# Side-chain swaps in a nanobody against pilin

The target was pilin.

Target sequence: MAKSQVSRAVSESGSLKTVIEDCLNNGKTTVGEAAGECAIGATGSNILDGAAQSGETLAAGTGVPQVTLANTGAATIVATFGNSASTALKSTPTTVTWTRTTDGTWTCESTAAEKYNSSACPAA

Starting nanobody, numbered sequentially along the chain: QVQLQESGGGLVQAGGSLRLSCAASGRTSKLKAMGWFRQAPGKEREFVATINLAIDVTYYTDSVKGRFTISRDNAKNTVYLQMNSLKPDDTAVYYCAAATIQYPTYYPPEYYDYWGQGTQVTVSS

Modelled complex:
Amino acid sequence: MAKSQVSRAVSESGSLKTVIEDCLNNGKTTVGEAAGECAIGATGSNILDGAAQSGETLAAGTGVPQVTLANTGAATIVATFGNSASTALKSTPTTVTWTRTTDGTWTCESTAAEKYNSSACPAA
Amino acid sequence: QVQLQESGGGLVQAGGSLRLSCAASGRTSKLKAMGWFRQAPGKEREFVATINLAIDVTYYTDSVKGRFTISRDNAKNTVYLQMNSLKPDDTAVYYCAAATIQYPTYYPPEYYDYWGQGTQVTVSS
């Protein structure tokens, strides 16, 4: 349960990399729904917490990863376990984080117990 | 595991400036954010400013926007709060705080794992 949920969180949060790259290519460095802002458009996940950031309507009991953009081109995507996630992932605050460097490299790390992590997103 | 030491507090006249420093020591490589809170006598501890250490994005409470600037040095273990145009309402004990989890917002004090002992800032008219 917990291992597959960590894998889901990595995949769900990682899917946002594409919209972030598009936003940055268009000079959009603020997340939001206004003109000139980066609309993330994330789909709610029943294993994550997090409010919509760009006006999305989320189903009850779901959350989305949280995106932060810098005008340098750096970015983070933070998935926080919540809602229907395993208690093993909620007994302490647990996150999967993607980080984009200013030169465009993405890395992933997880604060989940190492036995639940994949090599693609090692322990932080 | 992480120790935080504030410095730079003091007495200053309204309209003046101060620069606070927070030196982090110990297991600092896992820190994801550092920031400042303040507490005036008889009030709850309130968020002032924070910096995301991965990407240097900053957040400020509304009452200090445009007047305060949070920054960090190249060694990455020291965070600064430049406080300009100080007002008597800024009088408080200022606390440095640090978090090991990458949160989307850093407003709640419960998000911070480590705290300094505080430094007094007093703004007289």

All structures and effects on binding were computed rather than measured, and reflect how a predictive model judged each interface.

## Step 1: I55M

The starting nanobody served as the first reference, the best design so far. The swap I55M changed a CDR2 residue that rested against target T68, A74, A75 and T76. With it, predicted binding went down, and the reference stayed. M55 could not be placed reliably, but a longer, unbranched side chain may fit these small strand residues poorly.

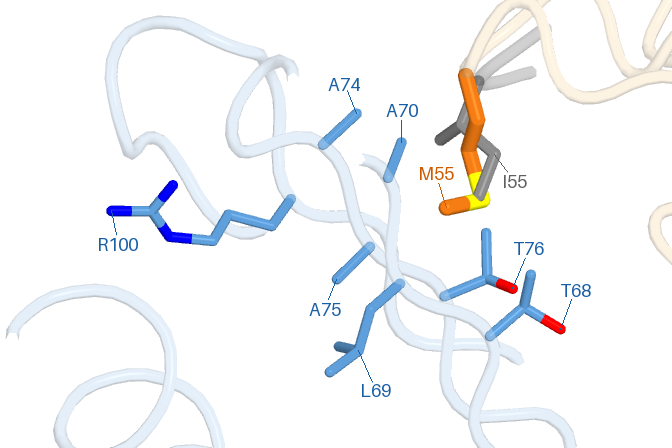
I55M, with the old side chain gray, the new one orange, and target residues including T68, A74, A75 and T76 blue. In every panel, a dashed line is a polar contact in that particular model; a bond that most other predictions lack is treated as absent in the text.

## Step 2: I55V and Y103I

I55V shortened the side chain on that same patch, while Y103I replaced a CDR3 tyrosine that grazed target P93. Computationally, this binder bound unfavorably compared with the reference and was dropped. No dependable pose emerged, and the effects of the two swaps could not be separated.

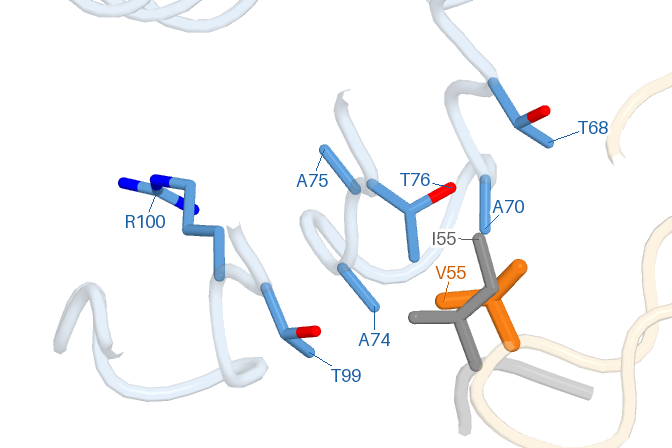
I55V beside target T68, A74, A75 and T76.

## Step 3: I55E and P104H

I55E put a charge where isoleucine met target T68 and A74 to T76, and P104H replaced a CDR3 proline lying against target Q66. Predicted binding after these swaps was weaker, so neither was kept. The new contacts were uncertain. Burying a carboxylate among methyl groups could be costly, although the histidine may also have contributed.

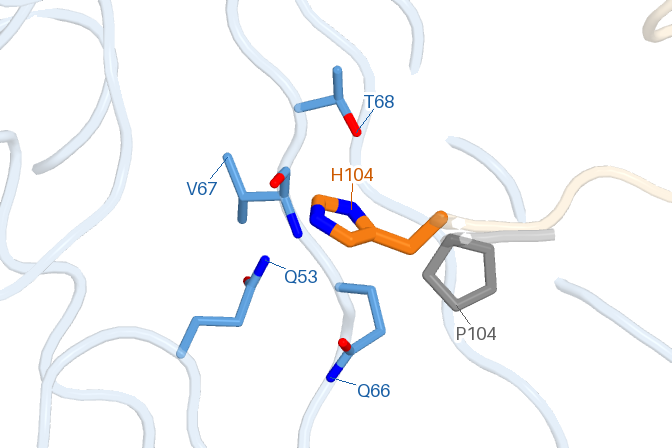
P104H, laid onto the earlier design's pose, near target Q53, Q66, V67 and T68.

## Step 4: Y103D

Y103D exchanged the tyrosine at the edge of target P93 for a short acidic residue. The variant reduced modelled binding, leaving the reference unchanged. Its pose was unresolved, though aspartate plausibly offered little to a nonpolar proline ring.

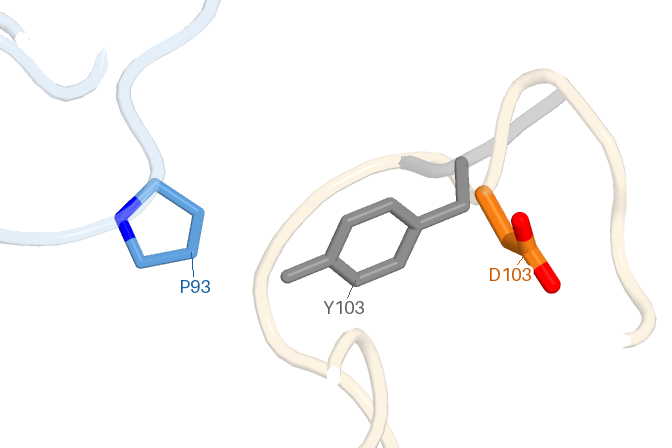
Y103D beside target P93.

## Step 5: I101F and Y103R

In CDR3, I101F replaced a residue that lightly touched target P93, T95 and T111, and Y103R replaced the tyrosine skimming P93. For this pair, the prediction was that binding improved, and the variant became the reference.

F101 settled against target T111 and R103 against P93, while binder Q102 lost its contact with target V78. The aromatic ring and the long arginine chain may have closed gaps, but neither could be credited alone at this step.

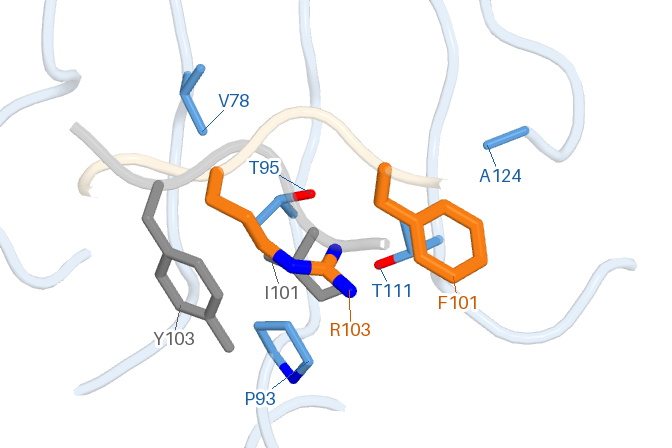
I101F and Y103R with target V78, P93, T95, T111 and A124.

## Step 6: F101Y

F101Y added a hydroxyl to the ring resting on target T111. Predicted binding stayed about level with the reference, which retained F101. Y101 kept the T111 contact and also reached target A124, but this extra loop contact brought no evident benefit.

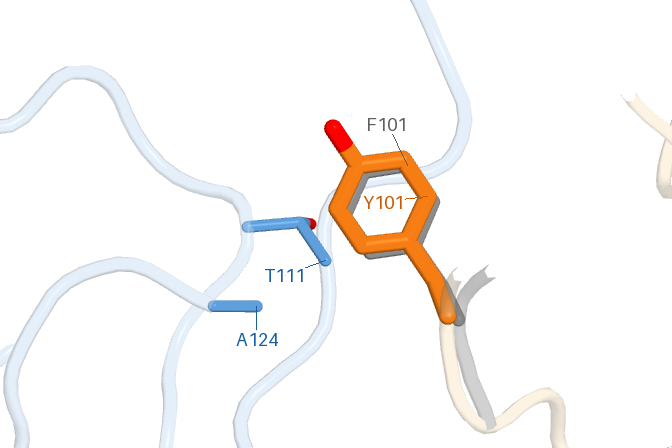
F101Y with target T111 and A124.

## Step 7: Q102H

Q102H replaced the CDR3 glutamine lying against target T97. Computationally, the binder carrying it bound favorably compared with the reference and took its place. H102 lay against the same threonine, so no new partner explained the gain. A flat, less flexible imidazole may have fitted the strand surface better.

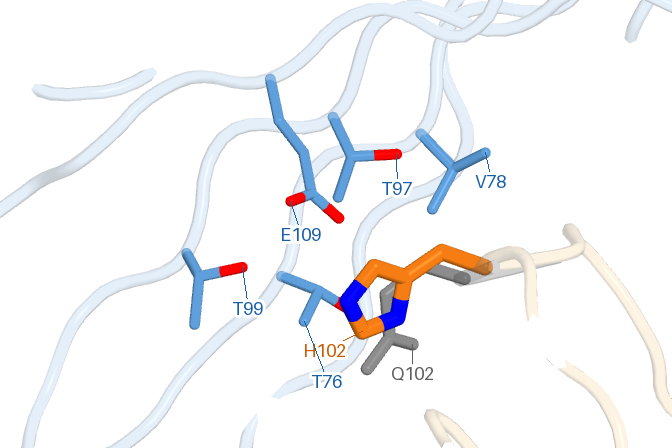
Q102H with target T76, V78, T97, T99 and E109.

## Step 8: R103Y

R103Y restored the original tyrosine in place of an arginine that now only brushed target V78 and P93. Binding after the swap was predicted to be weaker, and R103 stayed.

Y103 made similarly faint contacts, and binder F101 gained one with target A124, so the contacts did not account for the decline. Arginine was nevertheless preferred in this background.

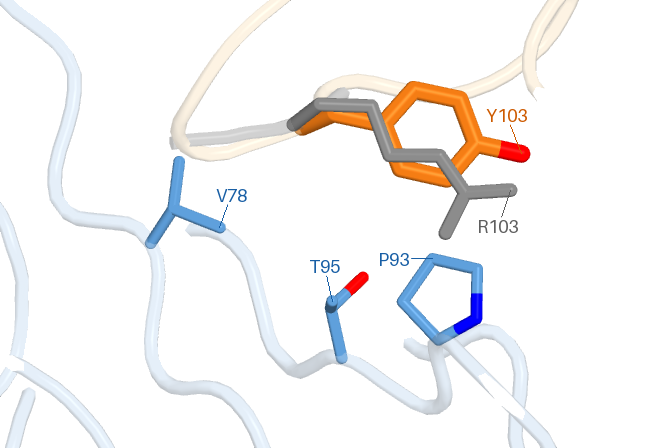
R103Y near target V78, P93 and T95.

## Step 9: H102Y

H102Y enlarged the ring that sat on target T97. This variant sharply reduced predicted binding and was discarded. It gave no trustworthy pose. A site that accommodated glutamine and histidine may have lacked room for tyrosine.

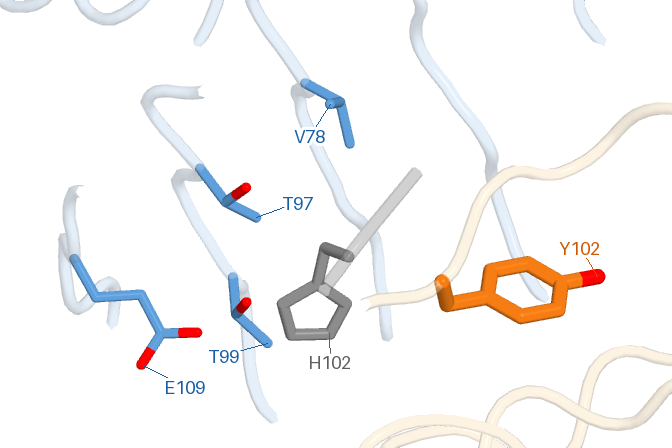
H102Y, laid onto the earlier design's pose, near target V78, T97, T99 and E109.

## Step 10: I55S

I55S put a small polar residue where isoleucine covered target T68, A74, A75 and T76. Here modelled binding worsened greatly, and I55 was retained. The serine's placement was uncertain, but it probably lacked the nonpolar bulk to cover the alanine and threonine methyl groups.

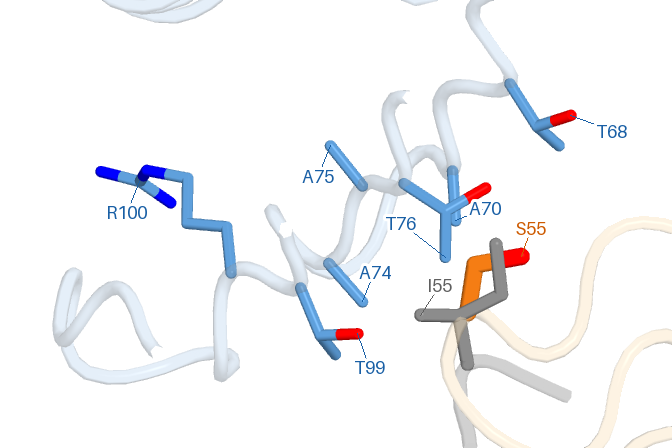
I55S facing target T68, A74, A75 and T76.

## Step 11: I55V

I55V, now made alone, trimmed one carbon from the isoleucine on that same patch. Predicted binding fell relative to the reference, which stood. V55 still met target A74 and A75 but no longer reached T68 or T76. This suggested that isoleucine's length mattered as well as its branched, nonpolar character.

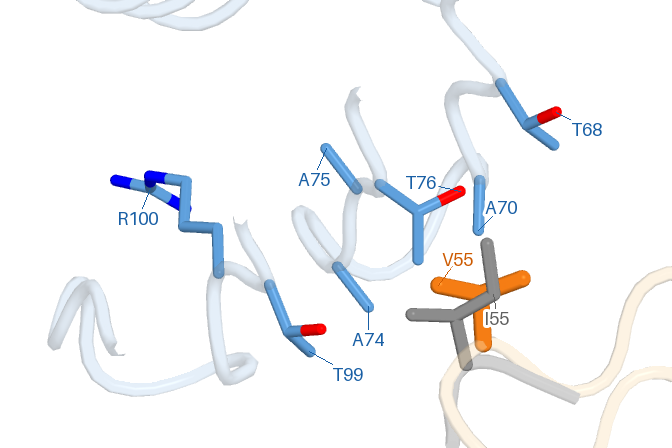
I55V with target T68, A70, A74, A75 and T76.

## Step 12: P104E

P104E replaced the proline that, in the current reference, contacted target Q66 and V78. Computationally, this binder bound far less favorably than the reference and was set aside. E104 kept the Q66 contact but lost V78. A long, charged side chain may have been poorly suited to the space beside that nonpolar valine.

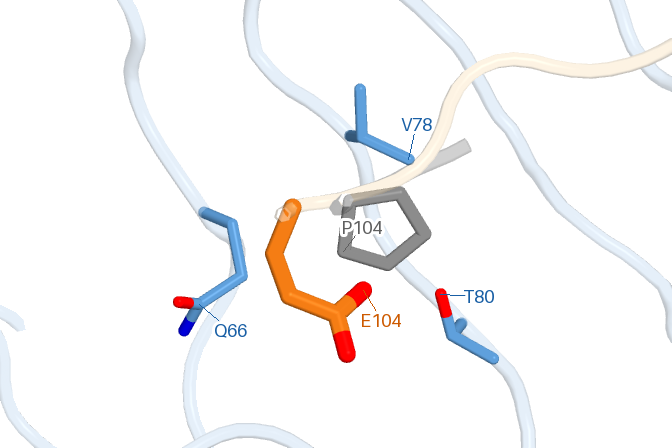
P104E near target Q66, V78 and T80.

## Step 13: V57N

V57N introduced an amide where a CDR2 valine leaned on target T68 and A70. Predicted binding afterward was much weaker, so V57 remained. No reliable pose was obtained. Asparagine may have given up nonpolar contact without finding a hydrogen-bond partner in return.

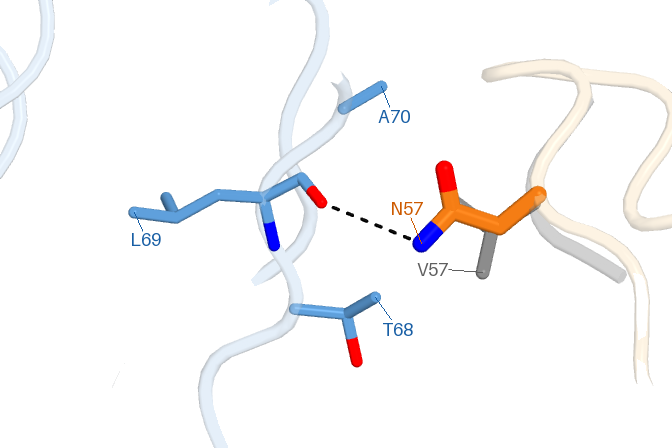
V57N beside target T68, L69 and A70.

## Step 14: K32R

K32R changed the CDR1 lysine that formed a salt bridge with target E109. The variant improved predicted binding and became the reference.

R32 preserved the salt bridge, and binder R103 regained closer contact with target P93. Arginine's broad guanidinium group may have paired better with the carboxylate, although the change in CDR3 could also have helped.

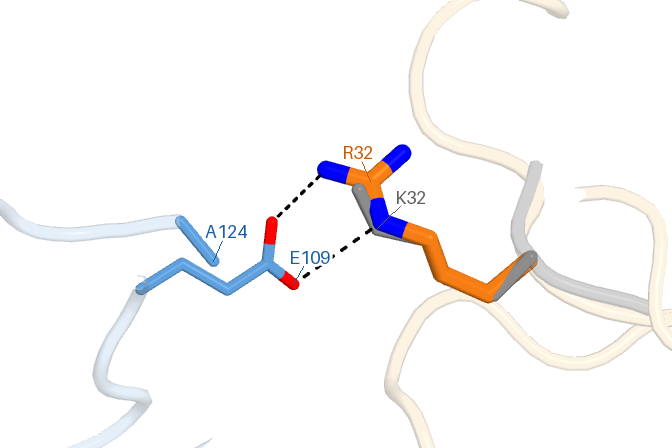
K32R with target E109 and A124.

## Step 15: F101A, R103Y and P104A

F101A, R103Y and P104A together replaced CDR3 residues that rested on target T111, P93 and Q66, respectively. For this combination, computed binding improved, and all three swaps were kept.

A101 only grazed target T111, Y103 lightly touched V78, P93 and T95, and A104 maintained the Q66 contact. Binder Y111 newly lay against target P93. The two alanines may have let the loop settle differently, but no single swap could be credited. R103Y had been unfavorable alone, so its cost was either outweighed or dependent on its neighbors.

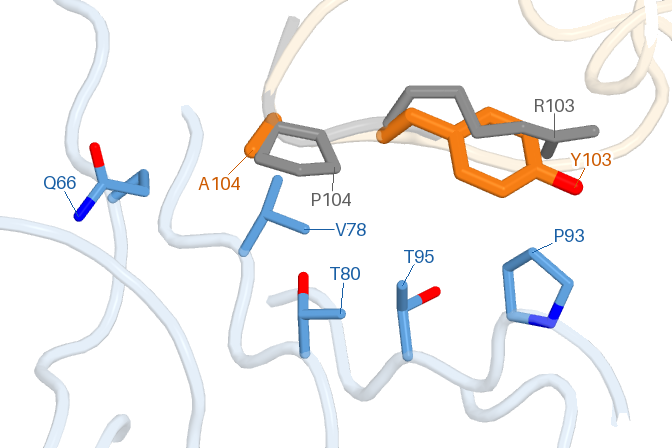
P104A and R103Y with target Q66, V78, T80, P93 and T95.

## The final design

The best design overall carried K32R, I101A, Q102H and P104A, with position 103 back at its starting tyrosine. Its predicted binding was far better than that of the starting nanobody, and its interface was modelled with confidence.

Final sequence: QVQLQESGGGLVQAGGSLRLSCAASGRTSKLRAMGWFRQAPGKEREFVATINLAIDVTYYTDSVKGRFTISRDNAKNTVYLQMNSLKPDDTAVYYCAAATAHYATYYPPEYYDYWGQGTQVTVSS

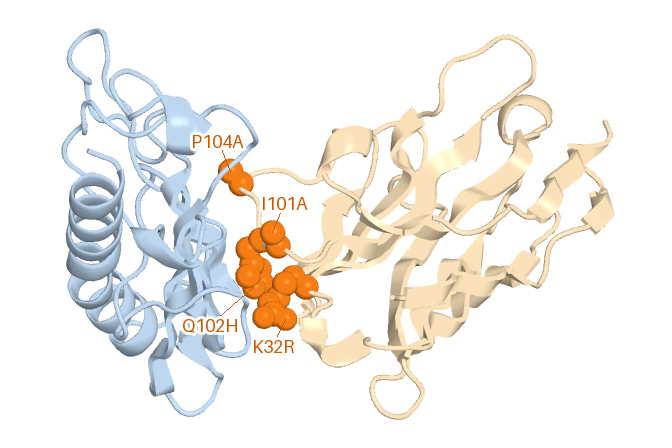
The whole final complex, with the target pale blue, the binder pale orange, and side chains that differ from the start as orange spheres.

## What the predictions favored

The predictions favored branched, nonpolar CDR2 side chains against the target's threonine- and alanine-rich strands: binder I55 over T68, A74, A75 and T76, and binder V57 over T68 and A70. In CDR1, arginine at 32 was preferred to lysine for the salt bridge with target E109.

In CDR3, histidine was the best residue tried at 102. It lay on target T97 and, in the final design, made a backbone hydrogen bond to T95. A compact residue at 104, proline or alanine, suited target Q66, while binder Y111 covered P93 in the final complex. Positions 101 and 103 were best judged with the rest of the loop, since a large side chain at 101 was dispensable and added contacts did not reliably help.

The predictions argued most strongly against serine at binder position 55, asparagine at 57, tyrosine at 102 and glutamate at 104. Methionine or valine at 55 and aspartate at 103 were also disfavored. Every variant that introduced an acidic residue was predicted to bind less well.